# Recognizing the sulfur carrier protein ThiS with a helical minibinder

A binder of ThiS from Erythrobacteraceae faces a surface of mixed chemistry, where nonpolar side chains on strands lie near acidic and basic ones. It must cover the former without burying the latter unpaired. All structures and binding effects described here were computational estimates, with no experimental test.

Target sequence: MSETKTITLNGEPRQTAAATIADLVRELELAPQKVAVERNGEIVPRSTLEEAALASGDMLEIVHFVGAGITRVRLPTRGPSPGAPSPRG

Starting binder, 89 residues: SNIYFAQAAAFLAFLRRVRDLRVFRLALYLFKLFIKDNAPEFKKDPKRLREVLYETLDIIDEFEKENGIKDPKLDKFREEFLEIIKENQ

Each step edited the running best, and its edits were judged together. Residues belong to the binder unless marked as the target's.

## Step 1: Q7R/R25Q/D37S

With Q7R/R25Q/D37S applied, predicted binding weakened sharply, and no reliable pose emerged. Q7 in helix 1 had rested on target F65, while in helix 2, R25 had grazed target I43 and D37 had paired with target R46. Serine cannot form that salt bridge, which was one plausible cost.

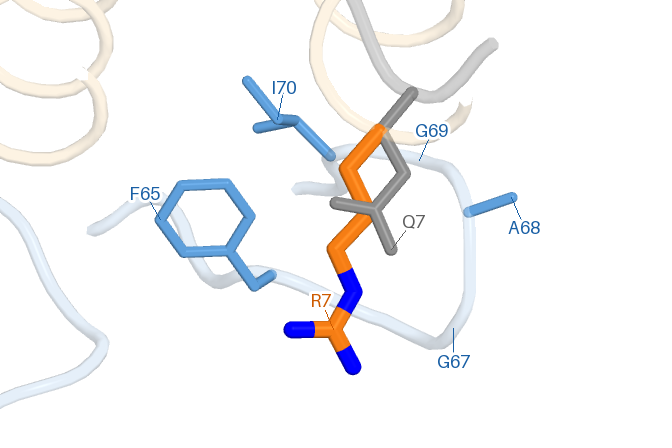
Q7R near target F65, A68 and I70, with the old side chain gray, the new one orange and target residues blue. Throughout, dashed lines are the polar contacts of just the one model drawn; a bond that most other predictions lack is treated as absent in the text.

## Step 2: Q7N/F11M/V23I/L33N

On Q7N/F11M/V23I/L33N, modelled binding improved, and this became the running best. N7 and N33 kept their predecessors' contacts with target F65 and R46, respectively, although Y29 left target A36. I23 packed against target E61, which valine had only brushed. M11 reached target I70 as well as F65, suggesting that flexible methionine suited this nonpolar patch.

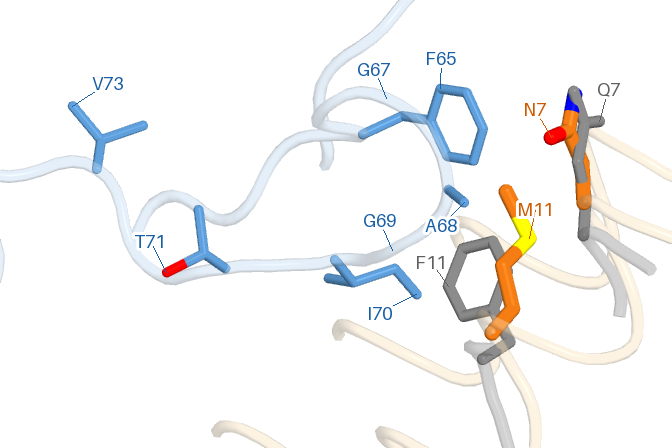
Q7N and F11M near target F65, A68 and I70.

## Step 3: A10V/M11I/R25M/F77L

In silico, the A10V/M11I/R25M/F77L variant's affinity declined relative to the running best. V10, I11 and M25 preserved the old contacts, and F34 gained one with target F65. Only F77's light touch on target I43, from helix 4, disappeared, so the contacts offered little explanation.

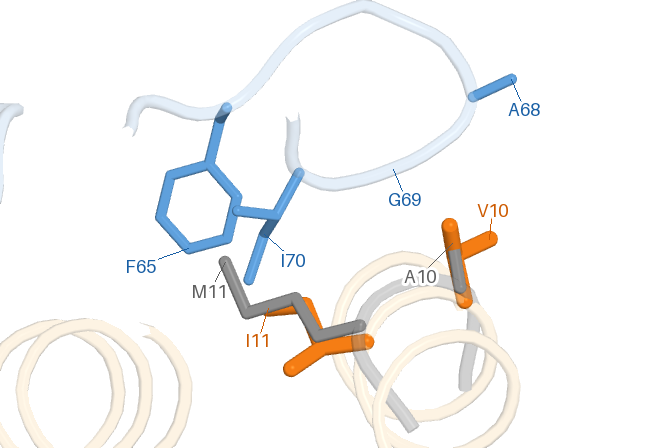
M11I and A10V near target F65, A68 and I70.

## Step 4: F14Q/A27L/Y29M

Edited by F14Q/A27L/Y29M, the binder was expected to bind much less strongly. Q14 met target V73 instead of I70, and L27 packed on target V63 and V73. M29 still covered target I43 but, lacking tyrosine's hydroxyl, lost the hydrogen bond to the backbone of target R46. The added packing apparently could not offset the losses.

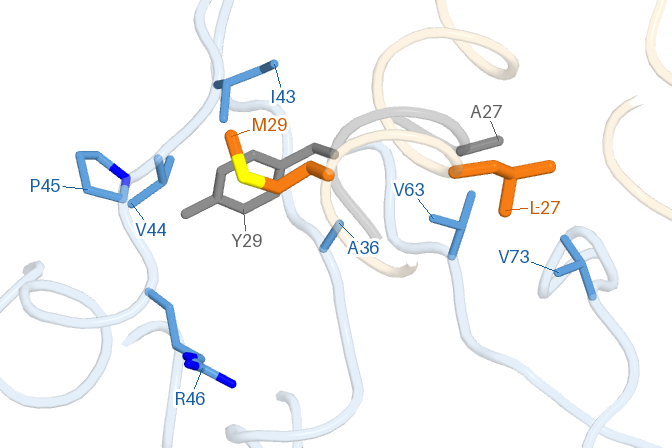
Y29M and A27L near target I43, R46, V63 and V73.

## Step 5: A10R/L30K/K73R

In the modelled complex, A10R/L30K/K73R greatly reduced affinity. L30 had nestled among target V35, A36, V63, H64 and I70. Lysine turned toward target K34, F65 and the Q33 backbone, probably because its charge was ill suited to that largely nonpolar site. R10 lost alanine's contact with target A68, and R73 lost the salt bridge to target E42, although R25 gained one with target E38.

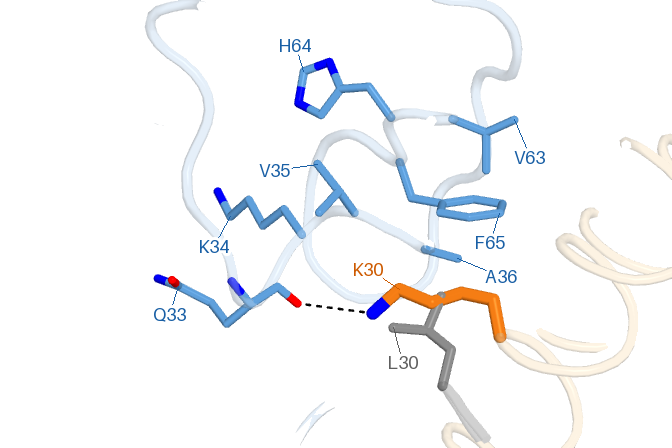
L30K near target Q33, K34, V63 and F65.

## Step 6: A10L/L26V/A27E

A10L/L26V/A27E yielded a far looser predicted binder, with no dependable pose. L26 had lain across the target's strands at A36, V37, E38, E61 and V63. Shorter valine may have underfilled that space, while E27 brought a charge near target V63 and I70.

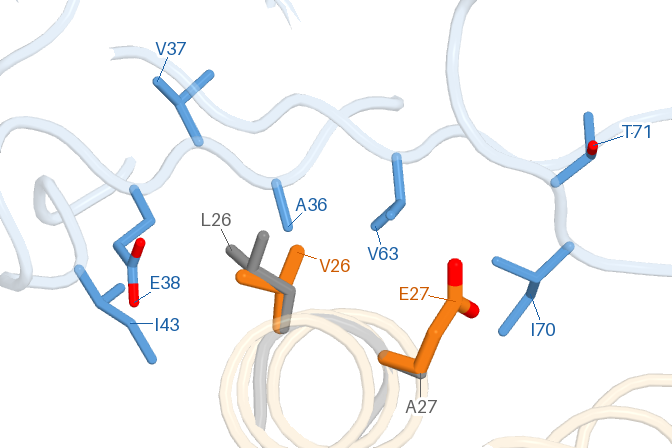
L26V and A27E near target A36, V63 and I70, with the variant laid onto the earlier pose.

## Step 7: M11D/A27L/L30V/D37N

When M11D/A27L/L30V/D37N was applied, computed binding weakened greatly, and the pose became uncertain. Aspartate was a poor chemical match for target F65 and I70, valine shortened the side chain at 30, and asparagine removed the charge facing target R46. Any of these could have contributed.

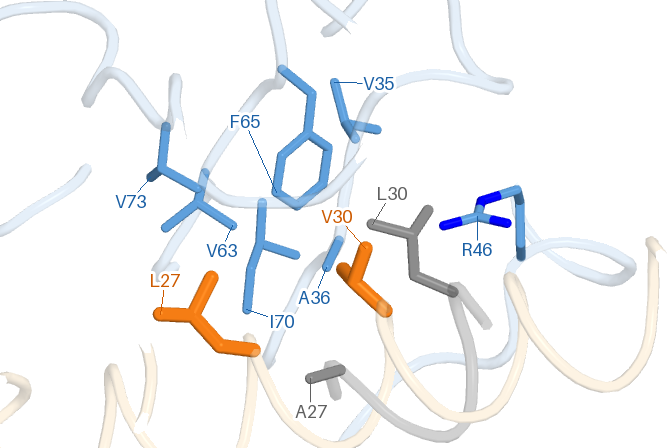
L30V and A27L near target V35, V63 and I70.

## Step 8: L26Y/Y29S/N33K/K73E

With L26Y/Y29S/N33K/K73E, predicted binding suffered badly, and no pose was trustworthy. In the earlier arrangement, K33 would have faced target R46 and E73 target E42, both pairings of like charges. Tyrosine may also have crowded position 26, while serine lacked the reach of Y29.

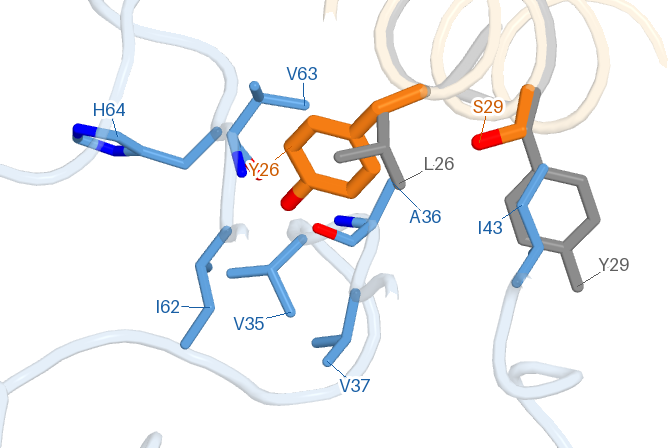
L26Y and Y29S near target A36, I43 and V63, with the variant laid onto the earlier pose.

## Step 9: M11Y/R22L/Y29P/N33Y

The M11Y/R22L/Y29P/N33Y variant's computed affinity fell far below that of the running best, and its placement was unresolved. Leucine could not replace R22's salt bridges to target E38 and E61. Proline removed the ring at 29 and probably strained helix 2, which carried most of the interface.

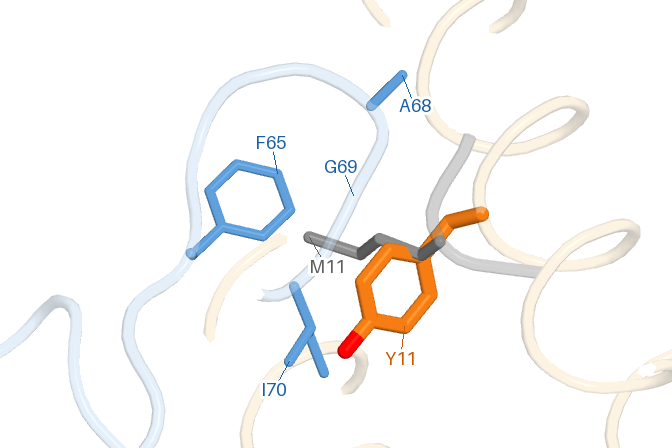
M11Y near target F65, A68 and I70.

## Step 10: N7P/L26A/N33E

Carrying N7P/L26A/N33E, the binder was predicted to bind much more weakly. A26 kept only target V63 of leucine's partners, and P7 merely skimmed target F65. E33 formed a salt bridge with target R46, and R25 replaced R22 in pairing with target E38. These ion pairs seemingly did not make up for the lost packing.

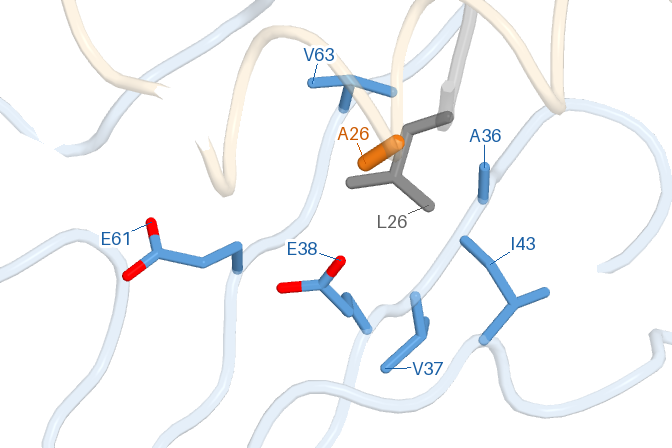
L26A near target A36, E38, E61 and V63.

## Step 11: A6R/K36E/P40E

For the modelled complex, A6R/K36E/P40E enhanced affinity, and the variant became the running best. None of these positions touched the target steadily before or after, though Y29 gained packing on target R46. The effect was presumably indirect: replacing proline may have steadied helix 2, or the added negative charge may have favored the approach to target R46.

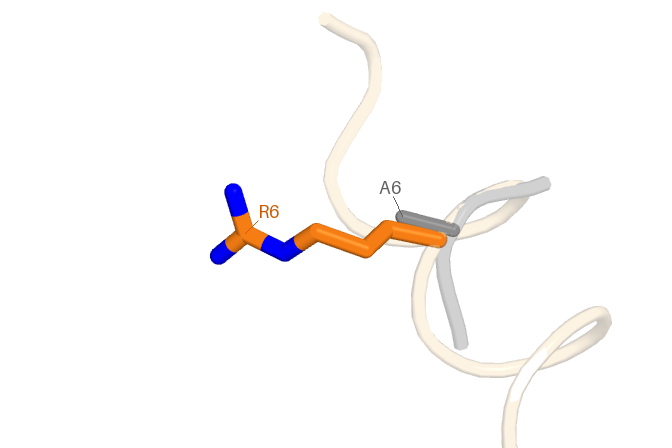
A6R, with no target residue close enough to be drawn.

## Step 12: V18A/R25P/E40P/F77L

V18A/R25P/E40P/F77L gave a looser binder in the prediction. The new side chains at most grazed target I43. Elsewhere, despite some new packing, N7 left target F65, R22 stopped packing on target E38, and K73 lost its salt bridge to target E42. Prolines in helix 2 may have disturbed the interface from a distance.

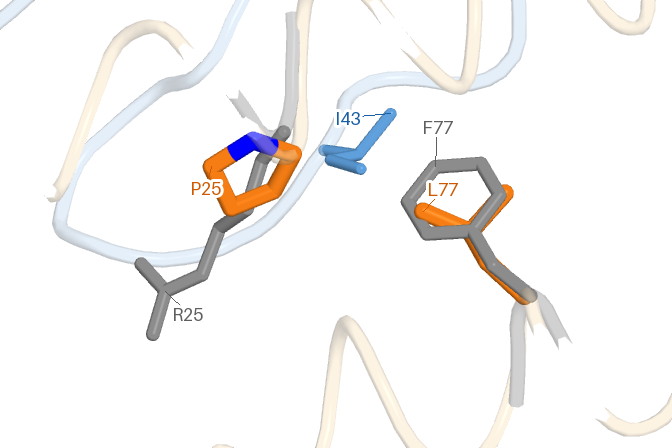
F77L and R25P near target I43, with the old binder laid onto the new pose.

## Step 13: I23Q/R25Y/L30A

Once I23Q/R25Y/L30A was applied, modelled binding weakened markedly. Q23 and Y25 stayed peripheral, but A30 only brushed the site that leucine had filled. The binder shifted and lost further contacts with target F65, R46 and E42, consistent with L30 having served as an anchor.

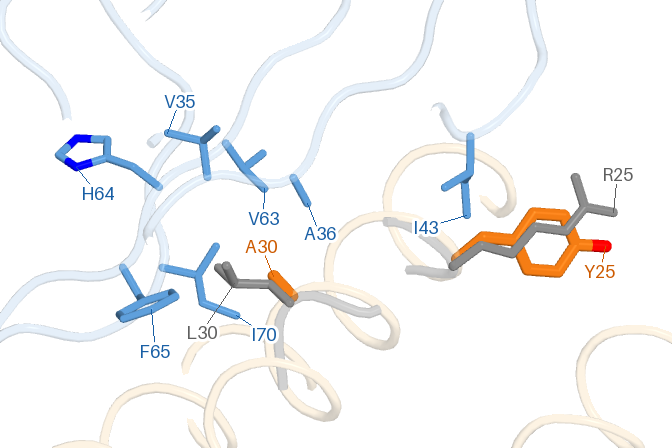
L30A and R25Y near target V35, I43, V63 and I70.

## Step 14: N7G/R22F/Y29L/N33D

On N7G/R22F/Y29L/N33D, expected binding suffered severely, with no credible pose. F22 offered no charge to target E38, and L29 had no side-chain group to hydrogen bond with the backbone of target R46. Glycine may also have loosened helix 1.

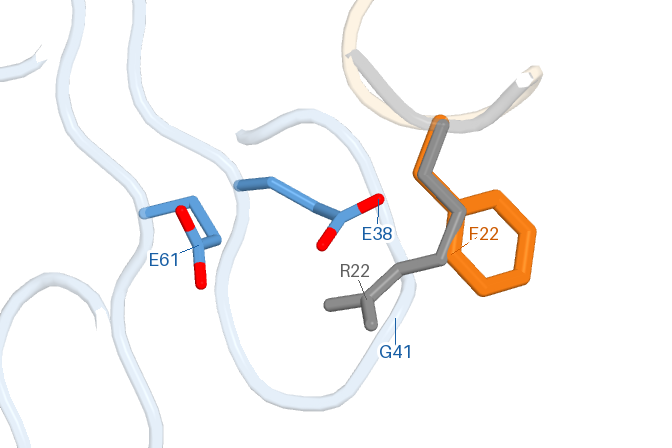
R22F near target E38 and E61, with the variant laid onto the earlier pose.

## Step 15: F14M/Y29H/N33Q

In silico, the F14M/Y29H/N33Q variant's affinity dropped steeply, and the pose moved. Q33 still met target R46, but M14 traded target I70 for F65. H29 retained target I43 while losing both packing and the hydrogen bond at target R46, perhaps because histidine is shorter than tyrosine.

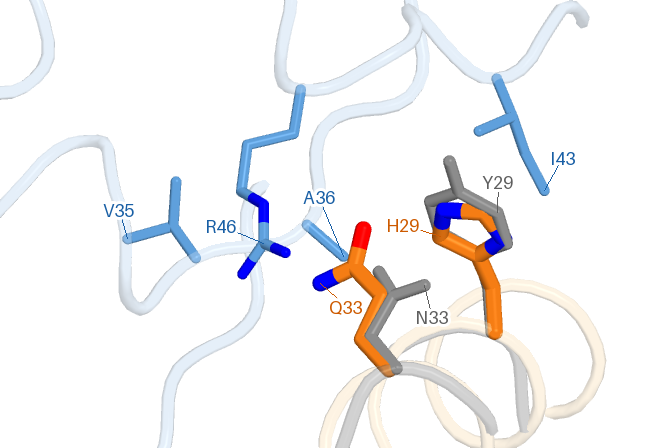
Y29H and N33Q near target I43 and R46, with the old binder laid onto the new pose.

## Step 16: A10D/L26F/Y29M

Edited by A10D/L26F/Y29M, the binder was predicted to hold far less strongly, and no convincing pose was found. Aspartate put a charge where alanine had met target F65 and A68, phenylalanine may have overfilled position 26, and methionine again removed the hydroxyl at 29.

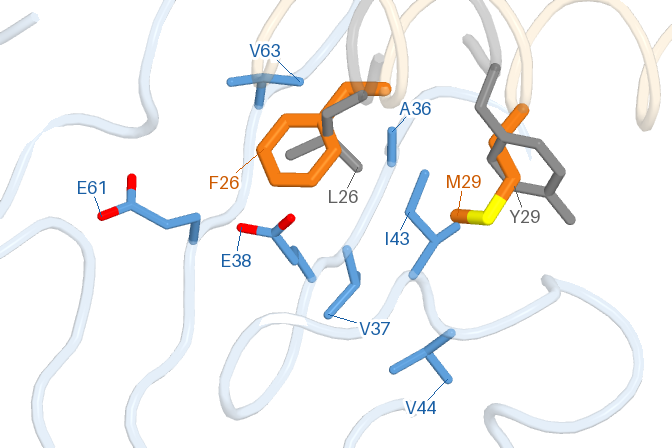
L26F and Y29M near target A36, E38, I43 and V63.

## The final design

The best design combined Q7N/F11M/V23I/L33N with A6R/K36E/P40E. It had a confidently modelled interface and was predicted to bind far better than the starting binder.

Final sequence: SNIYFRNAAAMLAFLRRVRDLRIFRLALYLFKNFIEDNAEEFKKDPKRLREVLYETLDIIDEFEKENGIKDPKLDKFREEFLEIIKENQ

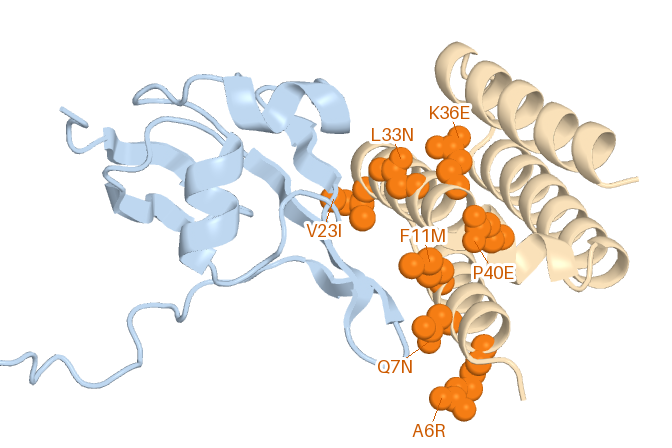
The final complex, with the target pale blue, the binder pale orange and side chains that differ from the start as orange spheres.

## What the predictions favored

The predictions favored leucines at 26 and 30, covering the strand surface around target A36 and V63, and tyrosine at 29, packing on target I43 and hydrogen bonding to the target R46 backbone. Every variant that replaced any of these fared far worse, though always with other edits present.

On helix 1, they favored small A10 and nonpolar M11 and F14 against the patch formed by target F65, A68 and I70. Neutral, polar N7 and N33 were accommodated beside target F65 and R46. Complementary charges completed the interface: R22 for target E38, D37 for target R46 and K73 for target E42.

The models argued against charges on the nonpolar contacts, resizing the central leucines, breaking the salt bridges and placing proline in helix 2.